# Fitting a nanobody to a DUF1318 protein

A tyrosine sits in the loop near the C-terminus of our target, a DUF1318 domain-containing protein from Marinobacter. Its ring offers a flat surface, and its hydroxyl a hydrogen-bonding partner.

Target: MSRFRKLALATSFTVMAVGAPMAQAQESAGKETLTEEDVAMIIVGAQQQLIRLSEQATEEYQDTLRADSPSMPAAWMMMKDGETVKRLNISGQADNMPAAAKIKMYRAAIKSIAQRGQINAAAILYTGRVNEQSSEQVMVIEHEHRLGVSSNKVIGYRLQDGKVSWAEPVTQEKPFEWFYDGSKEDS

Starting nanobody: QVQLVESGGGLVQAGGSLRLSCAASGFTFPIVRMAWYRQAPGKEREWVAAINLVRGTTRYADSVKGRFTISRDNAKNTVYLQMNSLKPEDTAVYYCNVLTADGGMGTYDYWGQGTQVTVSA

Predicted structure:
């Protein structure tokens, strides 16, 4: 919500064609090449989009959380505008799949959508335990951004009186699997 | 104005080689990925190879690994696809794809008009 307008004002300078000075005209020499500063800004921007995606996905997903049982996996996408978040809906027999199979189904669907260039990012949310001996429950957010960020968030939670309380997230590195890996997925 | 100028397609015998080029110009936002796709008659367009300019990495579809090499001329924003050991199943229209990102991290795909590659048995 805090992101009002993009900083770029008057980008309606449609005469970005030859010779027109730009509010950011200094960048014309580097428009088609990336500096180290450009790369850093892109990574930060991608991380910010993953945060927005995760926040909206979590807000929607938390209604499915239970104190004593796992929740079924679900997925969300950030559209190419960098603002719109949509839930990925898959119907049919998927409703009765085991959780692990449903996660694999979401990964395959996301990879297809990503390779067709339709989204900026995606996230798969699911729950589990910290380990087999622990009663502590975690939510996992697998997410990847087309601009070069891929990670998991692991977030402990507790339910009390229908209210979710969240622990501090732990971020884990994740290899690129959806946007930059054109090879077939390992099963 | 954005321009993608593709070249290098043509007719070649199986086992032969071709080099595709795509010169990209006129972008106001940084180019973050350059890629090649292809589309055979009656099939959906499929990804072939990509260079990610943010991470500095290259990736290839399994069907072309070891035979195709994607590369870039850093000075010219030109992407190449060196295609060796061509097979009849490589016959397709090959499309250049360029991805840009704006300051709000919206992303924009641009496509060339395509260049025909025909591999005869």
């Amino acid at each position: 919500m805090s992101r009002f307008r993009k900083l770029a004002l008057a980008t309606s300078f449609t005469v970005m064609a030859v010779g027109a000075p730009m509010a950011q005209a200094q960048e014309s020499a580097g428009k088609e090449t990336l500096t180290e500063e450009d790369v850093a800004m892109i990574i930060v921007g991608a991380q910010q989009q993953l945060i927005r995606l995760s926040e909206q996905a979590t807000e929607e997903y938390q209604d499915t959380l239970r104190a004593d049982s796992p929740s079924m996996p679900a997925a969300w996408m950030m559209m190419k505008d960098g603002e719109t978040v949509k839930r990925l809906n898959i119907s049919g027999q998927a409703d009765n799949m085991p959780a692990a199979a449903k996660i694999k189904m979401y990964r395959a669907a996301i990879k297809s959508i990503a390779q067709r260039g339709q989204i900026n990012a995606a996230a798969i949310l699911y729950t589990g335990r910290v380990n087999e001996q622990s009663s502590e429950q975690v939510m996992v957010i697998e997410h990847e951004h087309r601009l070069g960020v891929s990670s998991n968030k692991v977030i402990g939670y507790r339910l009390q009186d229908g209210k979710v309380s969240w622990a501090e997230p732990v971020t884990q590195e994740k290899p690129f699997e959806w946007f930059y890996d054109g090879s077939k997925e390992d099963s | 104005q954005v321009q993608l100028v593709e070249s290098g397609g043509g007719l070649v015998q199986a086992g032969g080689s071709l080099r595709l080029s795509c010169a990209a110009s006129g972008f106001t936002f940084p180019i973050v990925r350059m890629a090649w796709y292809r589309q055979a008659p009656g099939k959906e367009r499929e990804w072939v190879a990509a260079i990610n300019l943010v991470r500095g990495t290259t990736r290839y579809a399994d069907s072309v690994k070891g035979r195709f090499t994607i590369s870039r001329d850093n000075a010219k924003n030109t992407v190449y696809l060196q295609m060796n050991s061509l097979k009849p199943e490589d016959t397709a229209v090959y499309y250049c794809n360029v991805l840009t990102a704006d300051g709000g991290m919206g992303t924009y795909d641009y496509w060339g008009q395509g260049t025909q590659v025909t591999v005869s048995a």

Numbering is sequential along each chain, rather than by an antibody scheme. All structures were modeled, and every binding outcome is a prediction drawn from those models, never a measurement.

At the start, the binder's CDR2 met that tyrosine, Tyr180, while CDR3 reached the target's Gln49, Lys80, Asn120 and Arg146. Each design was built on, and compared with, the best so far: the working design.

## Design 1

Given p.Phe29Asp in CDR1, predicted binding stayed level. The phenylalanine had only grazed target Lys31, and the aspartate only grazed target Gly30, so there was probably little to lose. The starting sequence remained the working design.

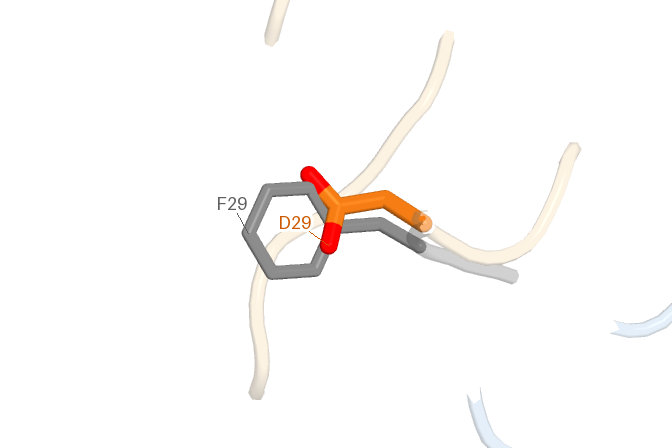
The p.Phe29Asp site, with the old side chain gray and the new one orange; no target residue, otherwise blue, is near enough to appear. The close-ups each come from a single predicted structure, whose polar contacts are dashed; the discussion ignores those that don't recur across predictions.

## Design 2

In the model, p.Asp102Gln in CDR3 appeared to leave the binder far worse at binding. The variant could not be placed reliably on the target. Since the aspartate had made no lasting contact, the interface did not explain this. The swap was dropped.

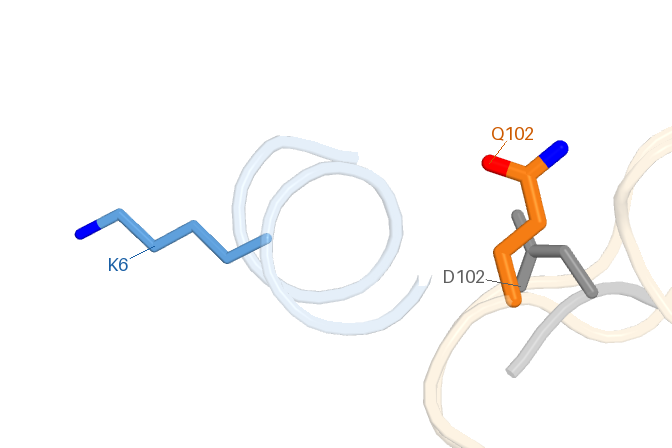
The p.Asp102Gln swap, with target Lys6.

## Design 3

Once p.Phe29Asp, p.Arg33Gln and p.Gly106Ser were in the sequence, predicted affinity was higher. In CDR1, Arg33 had rested on target Tyr180 but near the likewise positive Arg146. Neutral Gln33 hydrogen-bonded to Tyr180, plausibly relieving that repulsion. In CDR3, Ser106 hydrogen-bonded to the backbone of target Asp81, which glycine had only skimmed. Asp29 stayed peripheral and had made no difference alone, but the other swaps could not be separated. This became the working design.

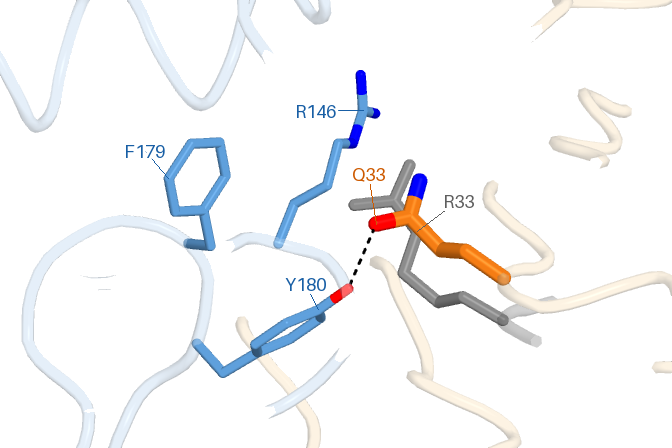
The p.Arg33Gln swap, with target Arg146, Phe179 and Tyr180.

## Design 4

The computed verdict was that p.Pro30Thr, p.Arg59Glu and p.Thr107Ile greatly weakened binding. In CDR2, Arg59 had formed a salt bridge with target Asp181, which glutamate could not replace. In CDR3, isoleucine leaned on target Leu147, giving up threonine's hydrogen bonds to Asn120 and the Lys80 backbone. Position 30 stayed marginal, and the binder moved. Either polar loss may have mattered, and no swap was kept.

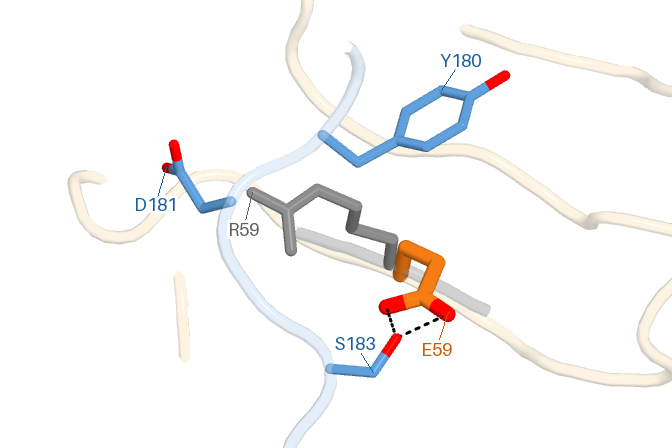
The p.Arg59Glu swap, with the old binder overlaid on the new pose, beside target Tyr180, Asp181 and Ser183.

## Design 5

The variant with p.Ile31Glu, p.Gly56Glu and p.Ser106Tyr was predicted to bind far worse. Glu31 in CDR1 stayed at the fringe, and Glu56 in CDR2 found no stable partner. Tyr106 lost serine's hold on target Asp81, and the repositioned binder lost CDR3 backbone bonds to target Lys80 and Asn120. The ring may have been too bulky there, though it was not tested alone. All were discarded.

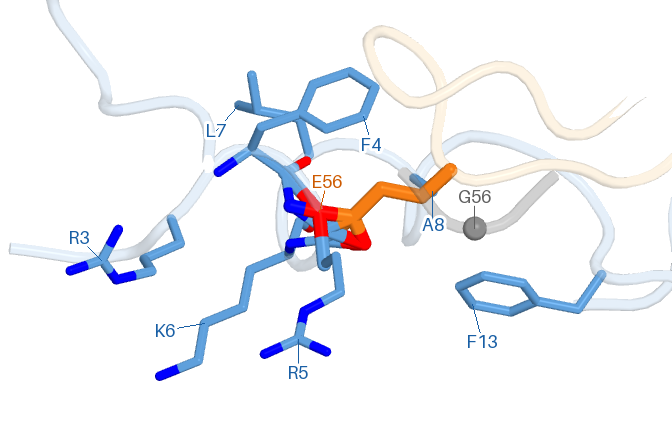
The p.Gly56Glu swap, with the old binder overlaid on the new pose, near target Arg3 through Ala8 and Phe13.

## Design 6

Under p.Gln33Tyr, modeled affinity fell sharply. The ring lay against target Arg146 and Tyr180 but lost glutamine's hydrogen bond to Tyr180. The binder settled differently, and its Met105 lost a backbone bond to target Asn120. This spot apparently suited a slimmer polar side chain, and Gln33 stayed.

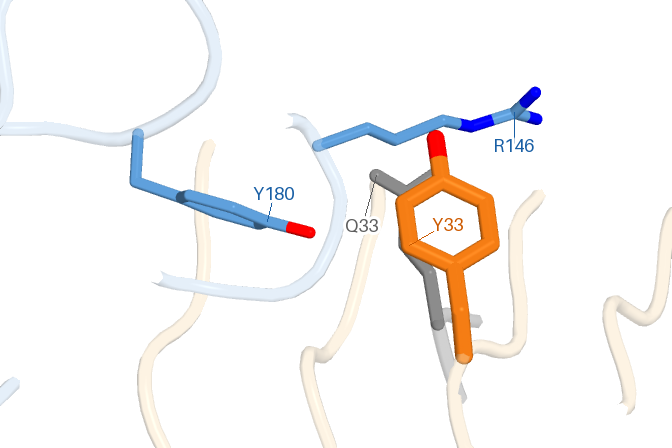
The p.Gln33Tyr swap, with target Arg146 and Tyr180.

## Design 7

Given p.Ile31Val, p.Ala50Trp and p.Tyr108Asn, predicted binding rose. In CDR2, Ala50 had lacked a steady partner, whereas tryptophan reached target Tyr180. The binder adjusted, bringing its framework Trp47 onto Tyr180 too, while its Asn52 let go. Positions 31 and 108 touched the target only lightly, before and after. Aromatic cover for Tyr180 was a plausible, though not isolated, cause. This became the working design.

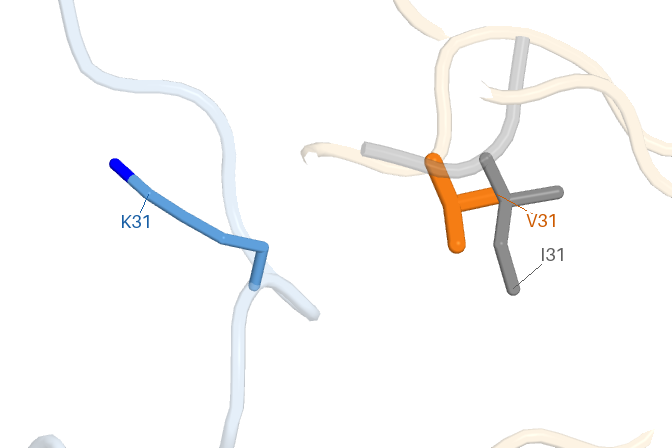
The p.Ile31Val swap, with target Lys31.

## Design 8

In the model, p.Trp50Tyr appeared to make the binder far better at binding. Tyrosine kept the contact with target Tyr180 and also lay against Glu185, hydrogen-bonding to it. Binder Arg55 gained a salt bridge to that same glutamate. A ring tipped with a hydroxyl seemed well matched to neighboring aromatic and acidic partners. The swap joined the working design.

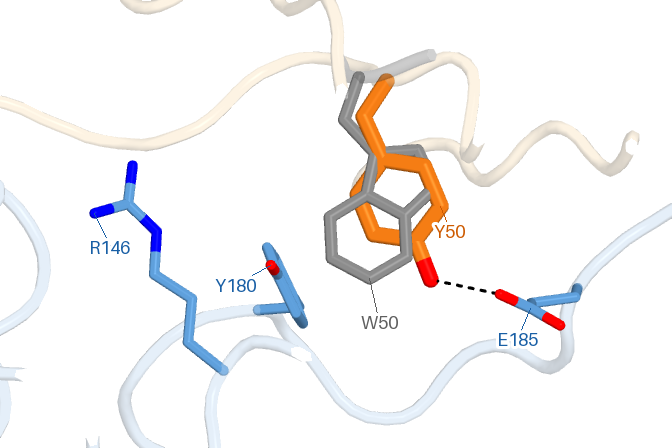
The p.Trp50Tyr swap, with target Arg146, Tyr180 and Glu185.

## Design 9

With p.Phe27His, p.Ser106Arg and p.Asp109Leu in the sequence, expected affinity was lower. In CDR3, Asp109 had formed salt bridges with target Lys80 and Arg146; leucine kept only the contact with Gly117. Arg106 still touched target Asp81, and His27 stayed at the edge. Framework Glu44 also lost its bonds to target Ser112 and Arg116. Removing an acid from between basic residues was a likely cost, and the swaps were set aside.

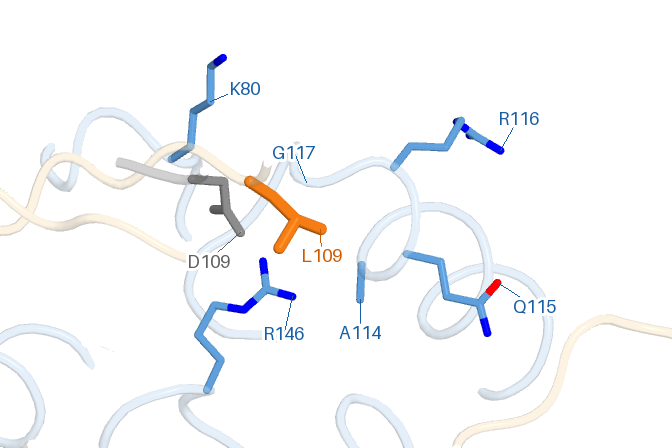
The p.Asp109Leu swap, with target Lys80, Gly117 and Arg146 among its neighbors.

## Design 10

The prediction was that p.Arg59Ile greatly weakened binding. Arginine had stretched along target Phe176, Tyr180, Lys184 and Glu185, while isoleucine scarcely reached Tyr180 and Gly182. The binder shifted, losing framework contacts with target Ser112 and Gln115. As with the earlier glutamate, a shorter side chain without positive charge seemed a poor fit for this acidic loop. Arg59 stayed.

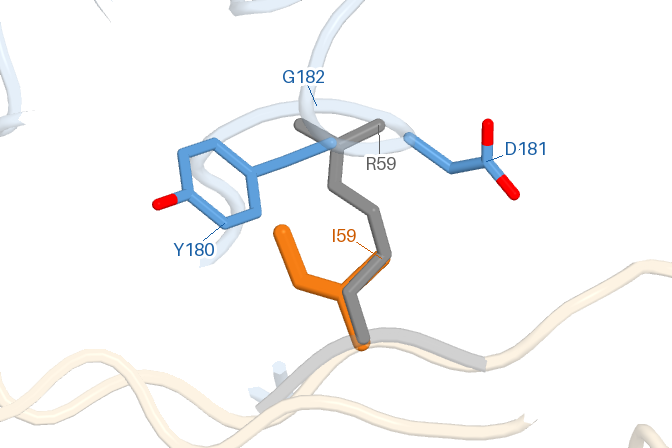
The p.Arg59Ile swap, with the old binder overlaid on the new pose, beside target Tyr180, Asp181 and Gly182.

## Design 11

The variant with p.Pro30Leu, p.Gly56Arg and p.Ala101Val was predicted to bind about as well. Leu30 kept target Leu34 and traded Lys31 for Asp38, Val101 reached target Ile42, and Arg56 found no regular partner. Meanwhile, binder Met105 lost its contacts with target Ala46 and Asn120. Gains and losses may have canceled, and the working design was unchanged.

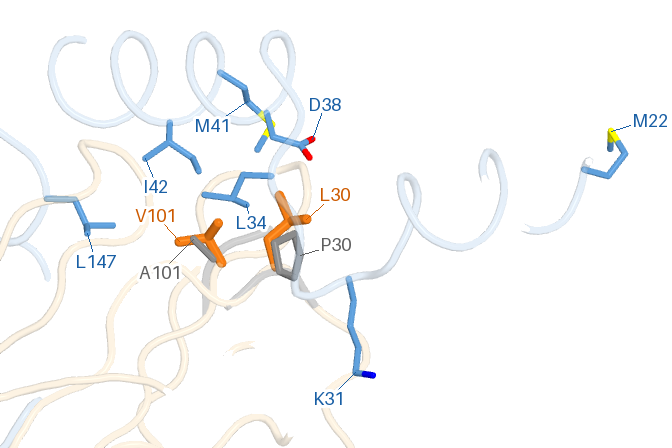
The p.Pro30Leu and p.Ala101Val swaps, with target residues including Leu34, Asp38 and Ile42.

## Design 12

Under p.Arg55Tyr, computed affinity held steady. This CDR2 position exchanged a salt bridge with target Glu185 for nonpolar contact with Ile43 on a target helix. Either the bridge contributed little or the ring compensated for it. Arg55 was retained.

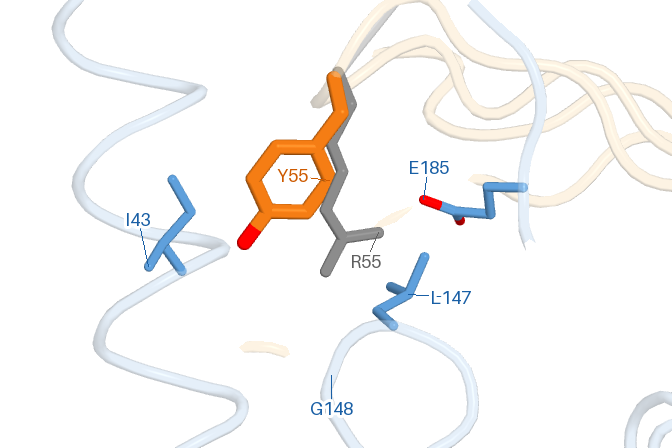
The p.Arg55Tyr swap, with target Ile43, Leu147, Gly148 and Glu185.

## Design 13

Given p.Gln33Glu, p.Arg55Ile and p.Thr107Tyr, predicted binding dropped steeply. Glu33 kept the bond to target Tyr180 and added a salt bridge to Arg146, while Ile55 left Glu185 for Phe176. Tyr107 spread across target Gln49, Asn120, His145 and Leu147, but lost threonine's hydrogen bonds to Lys80 and Asn120, and the binder moved. As in design 4, replacing Thr107 was one suspect among several. Nothing was carried forward.

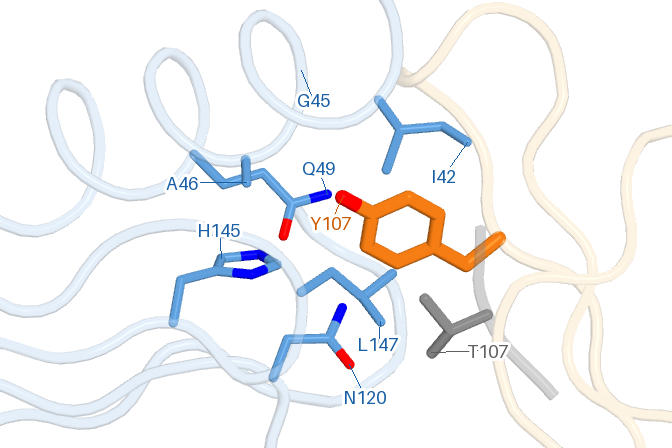
The p.Thr107Tyr swap, with target residues including Gln49, Asn120, His145 and Leu147.

## Design 14

In the model, p.Pro30Leu, p.Tyr50Phe and p.Gly103Asn appeared to leave the binder far worse at binding. Phe50 still met target Tyr180 but, lacking a hydroxyl, lost Glu185. Leu30 added target Ile42, and position 103 in CDR3 still only brushed Met41. Framework contacts with target Ser112 and Gln115 disappeared. The missing hydroxyl fitted the lesson of design 8, although the other swaps could have contributed. All were dropped.

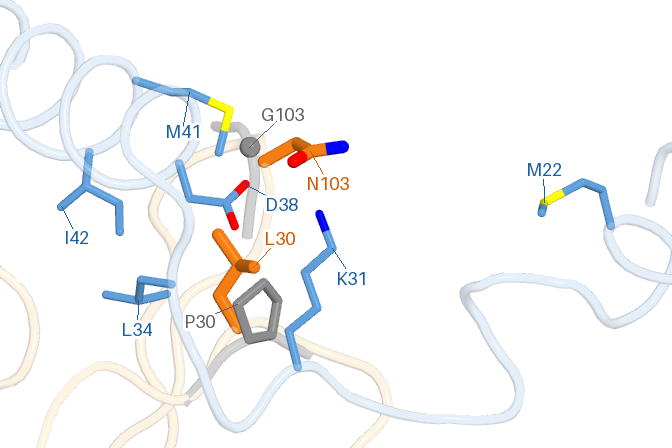
The p.Pro30Leu and p.Gly103Asn swaps, with target residues including Lys31, Leu34, Met41 and Ile42.

## Design 15

Once p.Tyr50Ala, p.Ser106Tyr and p.Asn108Tyr were in the sequence, predicted affinity was much lower. Alanine hardly reached target Tyr180 and lost Glu185 entirely. Tyr106 loosened the contact with target Asp81, Tyr108 had no steady partner, and the binder sat differently. Losing the ring at position 50 probably mattered, though bulk at 106 had accompanied a fall before. The working design stood.

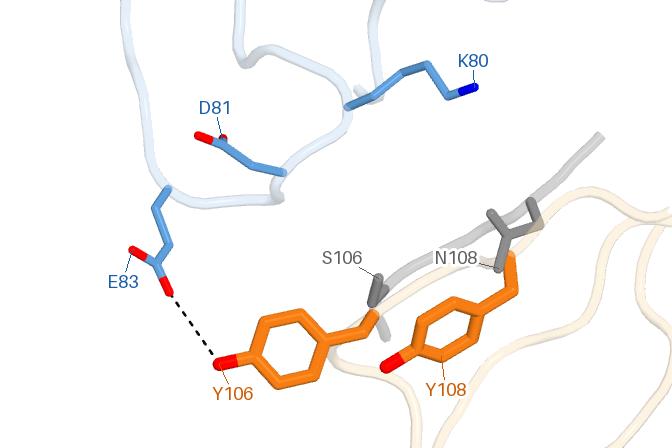
The p.Ser106Tyr and p.Asn108Tyr swaps, with target Lys80, Asp81 and Glu83.

## Design 16

The computed verdict was that p.Val54Asn, p.Leu99Phe and p.Asp109Asn severely weakened binding. No dependable arrangement of the complex emerged, so only the old contacts offered clues. In CDR2, Val54 had nestled against the target's nonpolar Val39, Ile42 and Ile43. In CDR3, Leu99 had rested on target Arg146 and Leu147, and Asp109 had paired with Lys80 and Arg146. Added polarity, added bulk or lost charge could each have been responsible. None was kept.

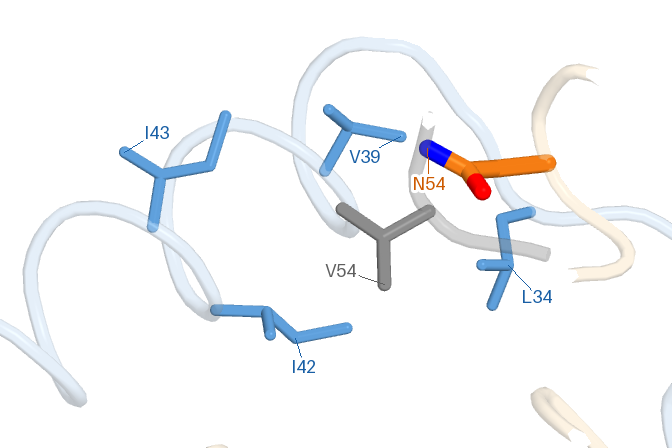
The p.Val54Asn swap, with the variant overlaid on the earlier pose, beside target Leu34, Val39, Ile42 and Ile43.

## Design 17

The variant with p.Phe27Pro, p.Leu53Pro and p.Asn108Ser was predicted to bind worse. All these positions had been marginal: the prolines made no lasting contact, and Ser108 still only grazed target Lys80. Yet the binder shifted, its Val54 leaving target Ile42 and Ile43 and its Arg55 leaving Glu185. Proline restricts the backbone, so it may have reshaped CDR1 or CDR2. These swaps were not adopted.

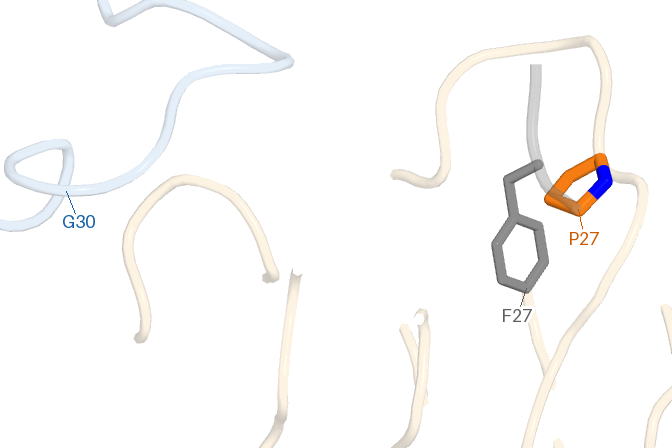
The p.Phe27Pro swap, with target Gly30.

## What this target wanted

Design 8 was the best overall, with a confidently modeled interface and far stronger predicted binding than the start. It carried p.Phe29Asp, p.Ile31Val, p.Arg33Gln, p.Ala50Tyr, p.Gly106Ser and p.Tyr108Asn.

Final sequence: QVQLVESGGGLVQAGGSLRLSCAASGFTDPVVQMAWYRQAPGKEREWVAYINLVRGTTRYADSVKGRFTISRDNAKNTVYLQMNSLKPEDTAVYYCNVLTADGGMSTNDYWGQGTQVTVSA

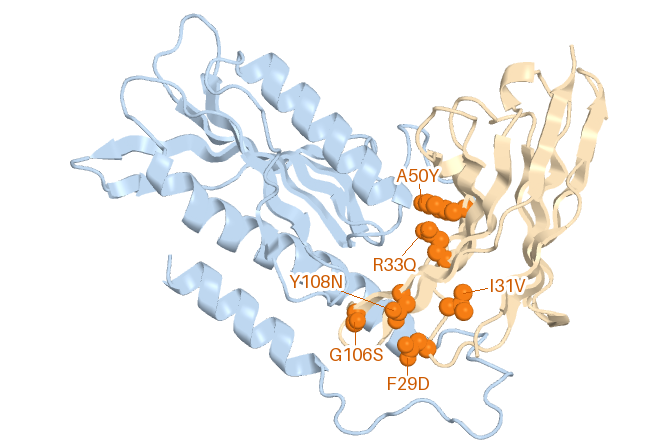
The final complex, with the target pale blue, the binder pale orange and side chains that differ from the start as orange spheres.

Around the target's Tyr180 and Glu185, the predictions favored a hydroxyl-bearing ring at binder position 50, a long, positive arginine at 59 and a neutral hydrogen-bonding glutamine at 33. Single swaps supported each of these choices, and showed that position 55 accepted either arginine or tyrosine.

The remaining preferences were inferred from contacts and combined swaps. In the binder's CDR3, they were a small polar Ser106 beside target Asp81, a hydrogen-bonding Thr107 facing Lys80 and Asn120, and an acidic Asp109 between Lys80 and Arg146. Nonpolar Val54, Leu99 and Met105 covered the target's greasy surface around Ile42 and Leu147, while framework Tyr37, Glu44 and Trp47 held the helix bearing Ser112, Gln115 and Arg116.

The predictions argued against tyrosine at binder position 33, isoleucine at 59 and glutamine at 102, the last for no visible reason. More tentatively, they disfavored bulky side chains at 106 and 107, removing the hydroxyl at 50 or the charge at 109, and introducing prolines at 27 and 53.